The target is a bacterial HicB-like antitoxin domain-containing protein from a toxin-antitoxin system.

Target sequence: MTKSYTYRTIIEPDGKFFHGYVPALSGCHTFGKTIAETKRHLKDAIEVYIESLIQEKKIIPSDASFESFETVSFPYPHKVYA

Starting antibody Fv, with heavy (HC) and light (LC) chains each numbered sequentially: VH: EVQLQQSGGELAKPGASVKMSCKSSGYTSTAYLMHWAKQAAGAGLEWIGYILVSSGLAAYNAAFKGKATLAADKSSSTAYMAAAALTSEDSAVYYCARETAHGPAYWGQGTTLTVSS VL: DVLMTQAPLTLPVSLGDQASISCRSSQAVLQGNGANLFEWYLQKPGQSPALLIYKISDRLSGVPDRFSGSGSGTDFTLKISRVEAEDLGVYYCFQKHGTRATFGGGTKLEIK

Predicted structure:
């Protein structure tokens, strides 16, 4: 029987790298050269983190948060020359 | 338990290069960050950088770019730090530390580098 | 870059005293944010550094409860309620921020 765990991940640019972390898993982080690479590294980091919690006999946190994105539009003012 | 074993002390001449190792043993995958730090005699700890052992991707303290090079061999769970163009200012104890859920909780015993004057 | 400034540089104590070590970062550490983690290390004479406190205030297993960490924003404190001989050494704060990390300059706890 397999249990699945789902976590939000955050990826931010940091110089020539991208830094990735997992808000629900404090201390779970990694980096990569691209967003796609950082996503792959984050999956591995989550697995290692959860394995560590299991071996320490600690509760595995769940991620109950939900995020959404909203787009609003405004007229863009332009400088007008006479 | 996780243990980190660092390579033996090094004696080098100015201008030479050195490569030291840090082997992680115990259970675990190679998807972890290995930190490196320098401590000159009578000085505090300086963060050199870290490497993701599974990929070989490394990030550095700007002060150590061009001086230190981090590498990894994931098949043996071993991280390496090399330094080139050595001067007496590179004489120090160098530590590796393996990151866990609680941060760098496992530390190697240190490798002493002595660069003759 | 983030600078970590510890005070005092040297803290002479008598055994049984309370001790307080401060660390100030040049940029705020966000509590509960996995991207900015704050830790305390002790390096006893002749030994490798050892993690004491992680996530600002959580003691690593095996660390006596006379050690406590606190702080928020840019100001952090490590307190020792009753100093014992085994507590002597140099204490370092450490912060990860993005893809970088920084140690504080260290505070030497020593006997008067």

All structures and binding effects here are computed, not measured.

## Step 1: HC 57 and LC 99

Relative to the running best, still the starting design, HC Leu57Trp + LC Thr99Ser is predicted to make the interaction much weaker. HC Leu57, in CDR-H2, lies against target Phe17, Phe31, Gly32 and Lys33. LC Thr99 hydrogen-bonds to target Asp14 and also touches His19 and Phe31. The variant has no reliable modelled pose. Tryptophan may be too bulky, and serine lacks threonine's methyl group, but we cannot separate their effects.

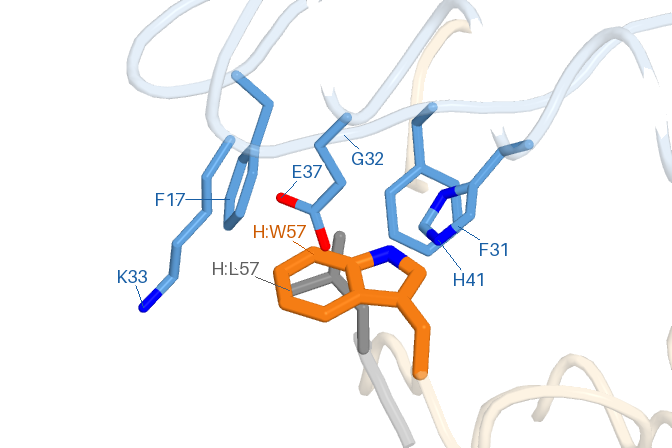
HC Leu57Trp beside target Phe17, Phe31, Gly32 and Lys33, with the old side chain gray, the new one orange and target residues blue. In every panel, a dashed line is a polar contact in that particular model; the discussion ignores those that don't recur across predictions.

## Step 2: LC 35

For LC Ala35Met, predicted binding is essentially unchanged. Alanine in this CDR-L1 position touches target Tyr21. The longer methionine also reaches His19, and the LC Gly34 backbone gains a hydrogen bond to target Ser26. Extra contacts do not guarantee a better design, and we keep alanine.

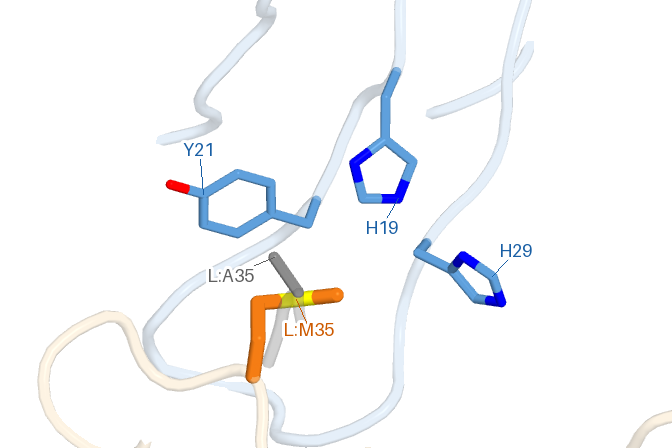
LC Ala35Met with target His19, Tyr21 and His29.

## Step 3: HC 31 and 57

With HC Ala31Lys + HC Leu57Asp, predicted affinity drops sharply. HC Ala31, in CDR-H1, originally touches target Asp44, but the variant cannot be placed with confidence. One plausible cost is putting aspartate's charge against the target's phenylalanines, which offer little compensation for the water it must shed.

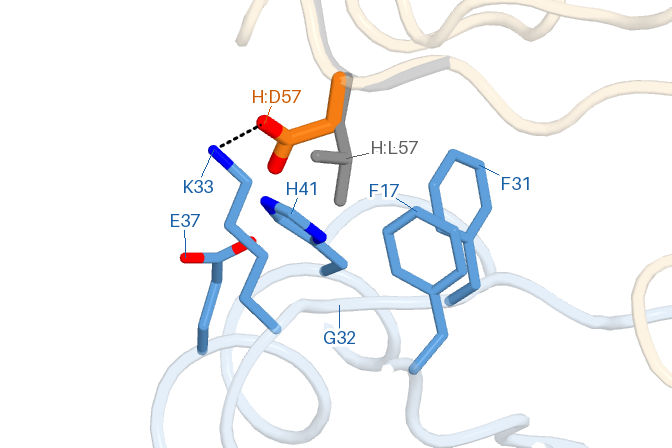
HC Leu57Asp with target Phe17, Phe31, Gly32 and Lys33.

## Step 4: HC 57 and LC 55

Relative to the running best, HC Leu57Ala + LC Lys55Leu makes the modelled interaction weaker. HC Ala57 keeps only target Phe31 from leucine's patch. LC Leu55 touches target Ser26 as lysine does, and HC Tyr27 gains a hydrogen bond to the target Val48 backbone. The lost packing at HC 57 is the likelier cause, though it is not isolated.

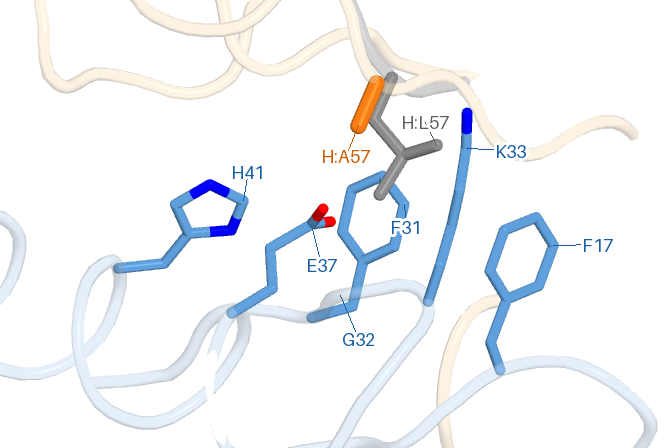
HC Leu57Ala with target Phe17, Phe31, Gly32 and Lys33.

## Step 5: HC 31 and 57

For HC Ala31Lys + HC Leu57Tyr, predicted binding is greatly weakened. No dependable pose emerges to show what replaces the old contacts with target Asp44 and the Phe31 patch. Both replacements recur from earlier in kind, a lysine at HC 31 and a large ring at HC 57, so either remains suspect.

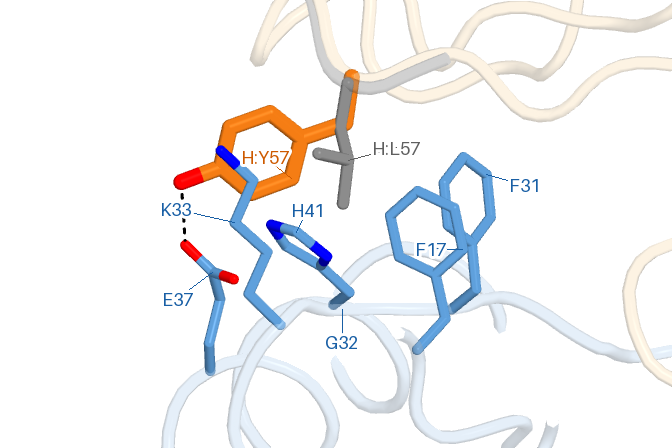
HC Leu57Tyr with target Phe17, Phe31, Gly32 and Lys33.

## Step 6: HC 50 and 57

With HC Tyr50Phe + HC Leu57Tyr, expected affinity goes down. HC Phe50 keeps target Phe31 and adds His29. HC Tyr57 retains leucine's partners, reaches target Glu37 and His41, and hydrogen-bonds to Glu37. These richer contacts do not explain the decline, and the starting design remains the running best.

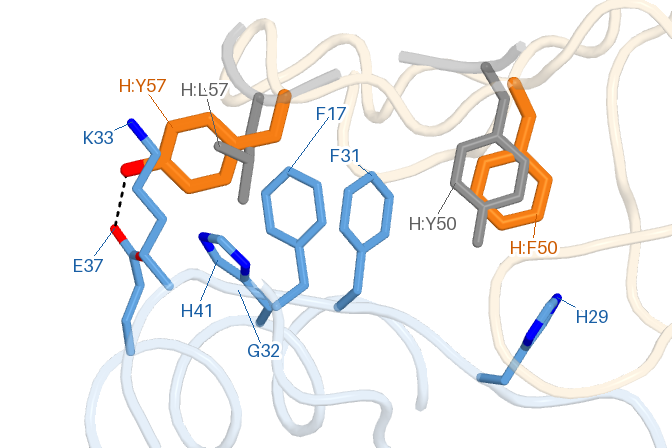
HC Tyr50Phe + HC Leu57Tyr with target Phe17, His29, Phe31, Glu37 and His41.

## Step 7: HC 31 and 104

Relative to the running best, HC Ala31Lys + HC Pro104Leu is predicted to make the interaction stronger. Where alanine only touches target Asp44, lysine forms salt bridges with Asp44 and Glu47 and rests against Val48. Its flexible chain and positive tip suit this acidic helix face. HC 104, in CDR-H3, has no lasting target contact in either form, but could affect loop shape, so the credit belongs to the pair. Both are carried forward. In hindsight, HC 57 is the likelier problem in steps 3 and 5.

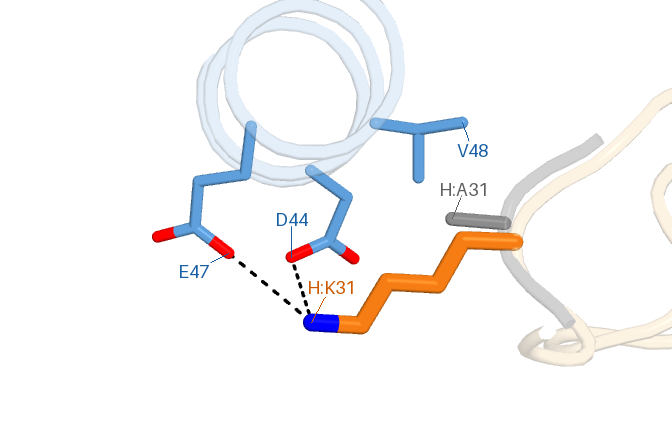
HC Ala31Lys with target Asp44, Glu47 and Val48.

## Step 8: HC 33 and 52

For HC Leu33Phe + HC Leu52Ser, computed binding is much weakened. The original leucines contact target Phe31 and His41, respectively, and the variant gives no trustworthy pose. Crowding at HC 33 and lost nonpolar surface at HC 52 are both possible explanations.

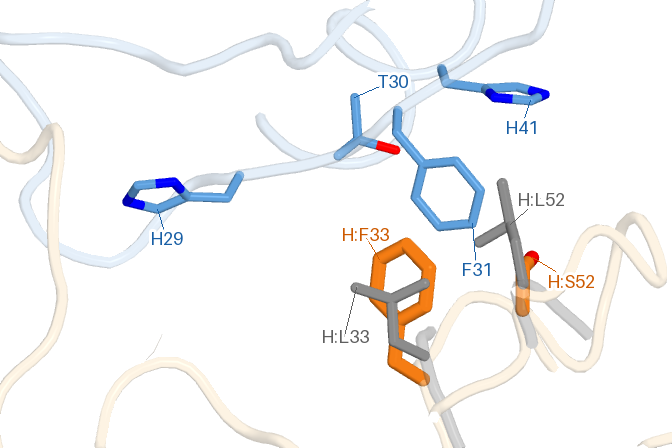
HC Leu33Phe + HC Leu52Ser with target His29, Thr30, Phe31 and His41.

## Step 9: HC 33 and LC 34

With HC Leu33Val + LC Gly34Ser, predicted affinity falls. The shorter HC Val33 no longer holds target Phe31. LC Ser34 loses glycine's backbone hydrogen bond to target His29 and only grazes Tyr21. Elsewhere, HC Leu52 gains target Phe31 and HC Ser55 bonds to target His41, while HC contacts with target Phe17 and Val48 disappear. The interface seems to shift, and we keep neither replacement.

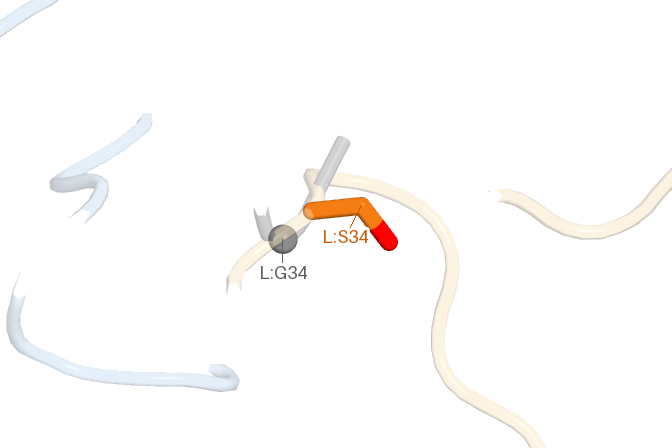
LC Gly34Ser, with no target residue near enough to draw.

## Step 10: HC 101 and LC 100

Relative to the running best, HC Ala101Ile + LC Arg100Lys makes the modelled interaction stronger. In CDR-H3, alanine touches only target Tyr49, whereas isoleucine also reaches Ser52. The larger nonpolar side chain plausibly covers this helical surface better. LC 100 makes no stable target contact before or after, although an indirect contribution is possible. Both replacements join the running best.

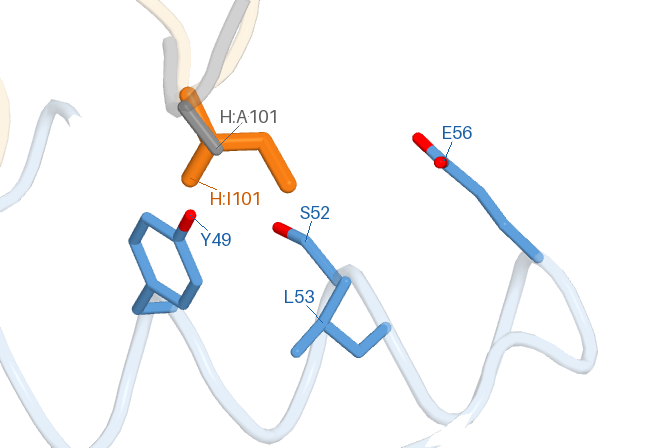
HC Ala101Ile with target Tyr49, Ser52, Leu53 and Glu56.

## Step 11: HC 101 and LC 55

For HC Ile101Leu + LC Lys55Arg, predicted binding is about the same. HC Leu101 keeps target Tyr49 and trades Ser52 for Leu53. LC Arg55 preserves both the positive charge and the contact with target Ser26. These conservative replacements appear tolerated, but the running best stays.

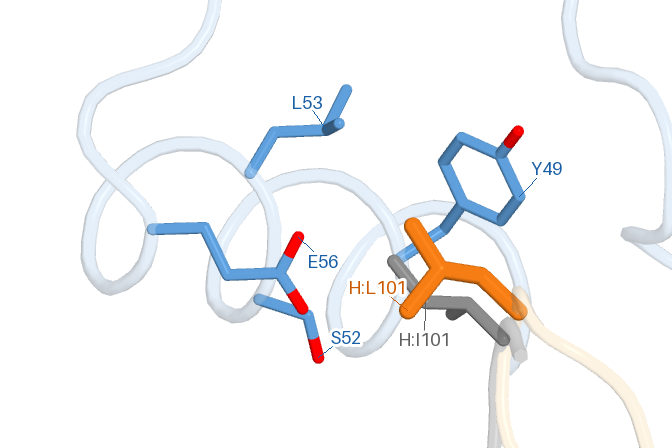
HC Ile101Leu with target Tyr49, Ser52, Leu53 and Glu56.

## Step 12: HC 59 and LC 36

With HC Ala59Val + LC Asn36Arg, expected affinity decreases. HC Val59 touches target Phe17 and Phe31, just as alanine does, while LC Arg36 gives up asparagine's faint contact with target His29. HC Leu52 gains target Phe31, but HC Leu57 loses target Phe17 and Gly32, and LC Ala35 loses target Tyr21. The added bulk may displace useful neighbours.

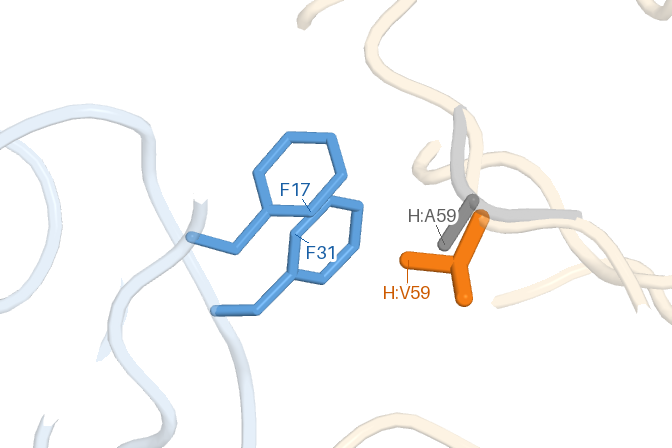
HC Ala59Val with target Phe17 and Phe31.

## Step 13: LC 96

Relative to the running best, LC Lys96Gln is predicted to make the interaction stronger. Both side chains only brush target His29 from CDR-L3, though LC Asn33 now meets target Tyr21. Direct contacts explain little here. Perhaps a neutral amide is easier than a positive charge to accommodate at the interface. This replacement is made alone, so it earns the credit, and we carry it forward.

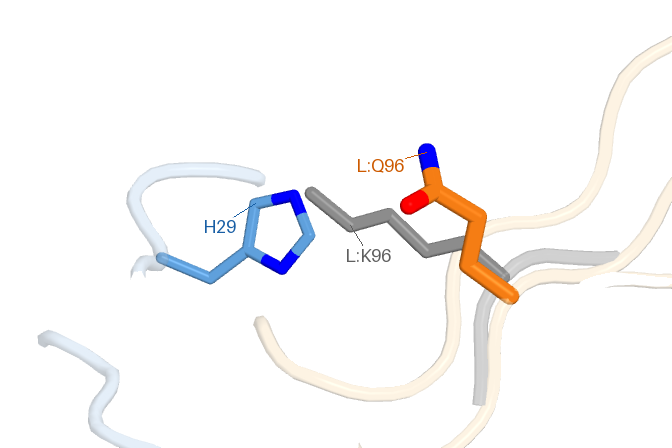
LC Lys96Gln with target His29.

## Step 14: HC 50

For HC Tyr50Phe, modelled binding is roughly unchanged. Either ring lies against target Phe31, so the hydroxyl seems dispensable. LC Gln96 gains packing on target His29 and LC Thr99 on target Phe17, while LC Gly98 and Thr99 lose their contacts with target His19. We keep tyrosine. Although the background differs, this points to HC Leu57Tyr as the liability in step 6.

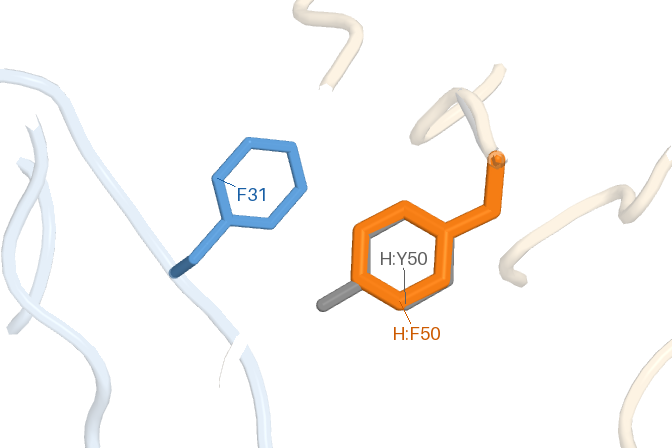
HC Tyr50Phe with target Phe31.

## Step 15: LC 34

With LC Gly34Ser, predicted affinity stays about level. In this running best, glycine only skims target Tyr21, Gly27 and His29, and serine makes no persistent contact. Glycine stays. The result suggests that HC Leu33Val drives the loss in step 9, although glycine has a hydrogen bond to lose in that earlier design.

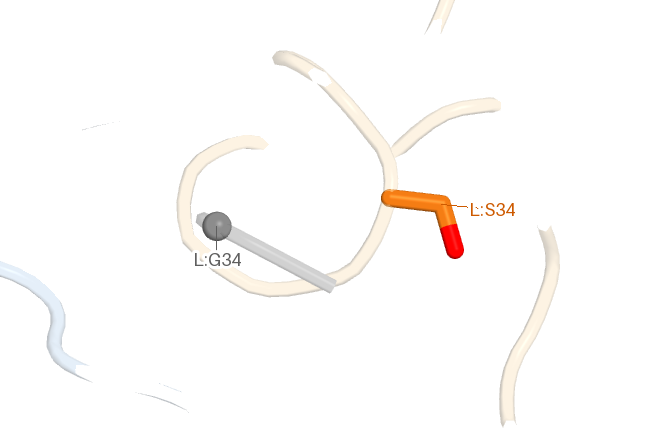
LC Gly34Ser, with the old binder laid onto the new pose and no target residue close enough to draw.

## Step 16: HC 52 and 57

Relative to the running best, HC Leu52Ile + HC Leu57Tyr makes the computed interaction far weaker. HC Ile52 keeps target His41 and adds Phe31. HC Tyr57 again reaches target His41 and hydrogen-bonds to Glu37, but loses Phe17 and Gly32, while LC Asn33 loses target Tyr21. Every variant with this tyrosine fares worse, suggesting a poor fit that its hydrogen bond cannot offset.

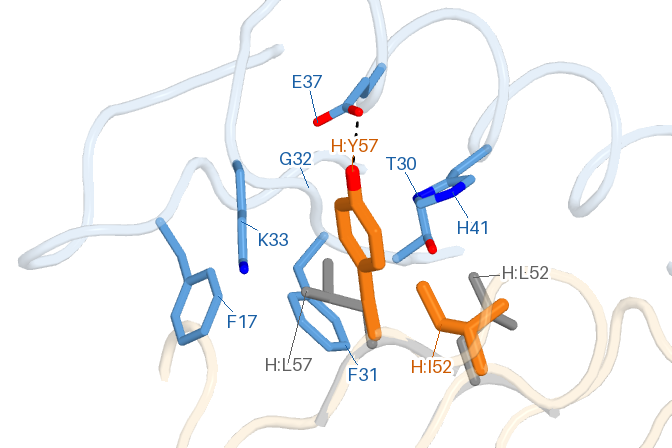
HC Leu52Ile + HC Leu57Tyr with target Phe17, Phe31, Gly32, Glu37 and His41.

## Step 17: HC 57 and 101

For HC Leu57Val + HC Ile101Arg, predicted binding is little changed. HC Val57 keeps target Phe31 and Lys33 but loses Phe17 and Gly32. HC Arg101 retains isoleucine's current partners, target Tyr49, Ser52 and Leu53, adding a hydrogen bond to Ser52 and a salt bridge with Glu56. HC His102 stops packing against target Glu56. A gain and a loss may cancel, or both replacements may simply be tolerated. Neither is kept.

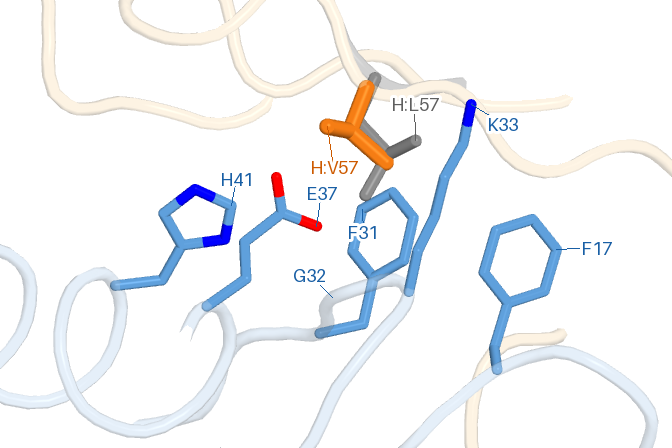
HC Leu57Val with target Phe17, Phe31, Gly32 and Lys33.

## Step 18: HC 52 and LC 34

With HC Leu52Phe + LC Gly34Arg, predicted affinity falls steeply. HC Phe52 still touches target His41. LC Arg34 turns glycine's glancing contacts into packing on target Tyr21 and a salt bridge with Glu12. LC Asn36 gains a hydrogen bond to target Ser26, while LC Ala35 loses target Tyr21. The contacts do not account for so large a drop, though both side chains add considerable bulk.

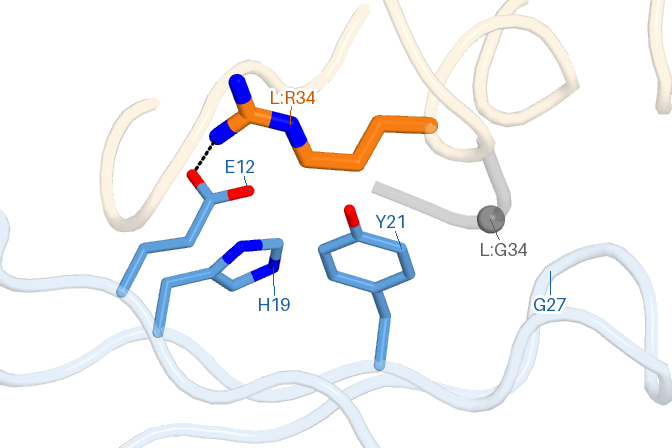
LC Gly34Arg with target Glu12, His19, Tyr21 and Gly27.

## What the predictions favor

The overall best is the design from step 13, carrying HC Ala31Lys + HC Ala101Ile + HC Pro104Leu + LC Lys96Gln + LC Arg100Lys. It has a confident modelled interface and is predicted to bind far better than the starting design.

Final sequence: VH: EVQLQQSGGELAKPGASVKMSCKSSGYTSTKYLMHWAKQAAGAGLEWIGYILVSSGLAAYNAAFKGKATLAADKSSSTAYMAAAALTSEDSAVYYCARETIHGLAYWGQGTTLTVSS VL: DVLMTQAPLTLPVSLGDQASISCRSSQAVLQGNGANLFEWYLQKPGQSPALLIYKISDRLSGVPDRFSGSGSGTDFTLKISRVEAEDLGVYYCFQQHGTKATFGGGTKLEIK

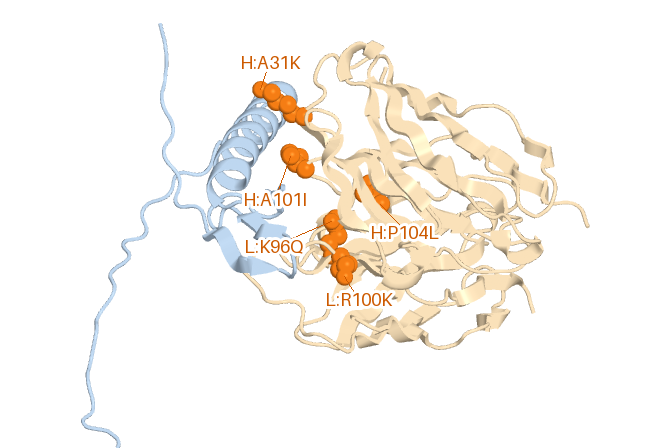
The whole final complex, with the target pale blue, the binder pale orange and side chains that differ from the start shown as orange spheres.

On the target's strands, the predictions favor close nonpolar packing around Phe31 and Phe17, supplied by HC Leu33, Leu57, Ala59 and an aromatic ring at HC 50. HC Leu52 covers nearby target His41. Polar contacts frame this patch: HC Glu99 bonds to target His29, LC Thr99 to target Asp14, and the LC Gly98 backbone to target His19, although their individual importance is not established.

On the helical surface, the favored design puts a positive side chain at HC 31, facing target Asp44 and Glu47. It puts a larger side chain at HC 101, against target Tyr49, Ser52 and Leu53, where isoleucine, leucine and arginine all appear workable. Both preferences come from paired replacements. The one isolated gain favors neutral glutamine over lysine at LC 96, near target His29.

The predictions argue against large rings, aspartate or alanine at HC 57. They also discourage changing HC Leu33 or Leu52, or enlarging HC Ala59, though each is tested only alongside another replacement. New hydrogen bonds and salt bridges look most promising when they leave the existing packing intact.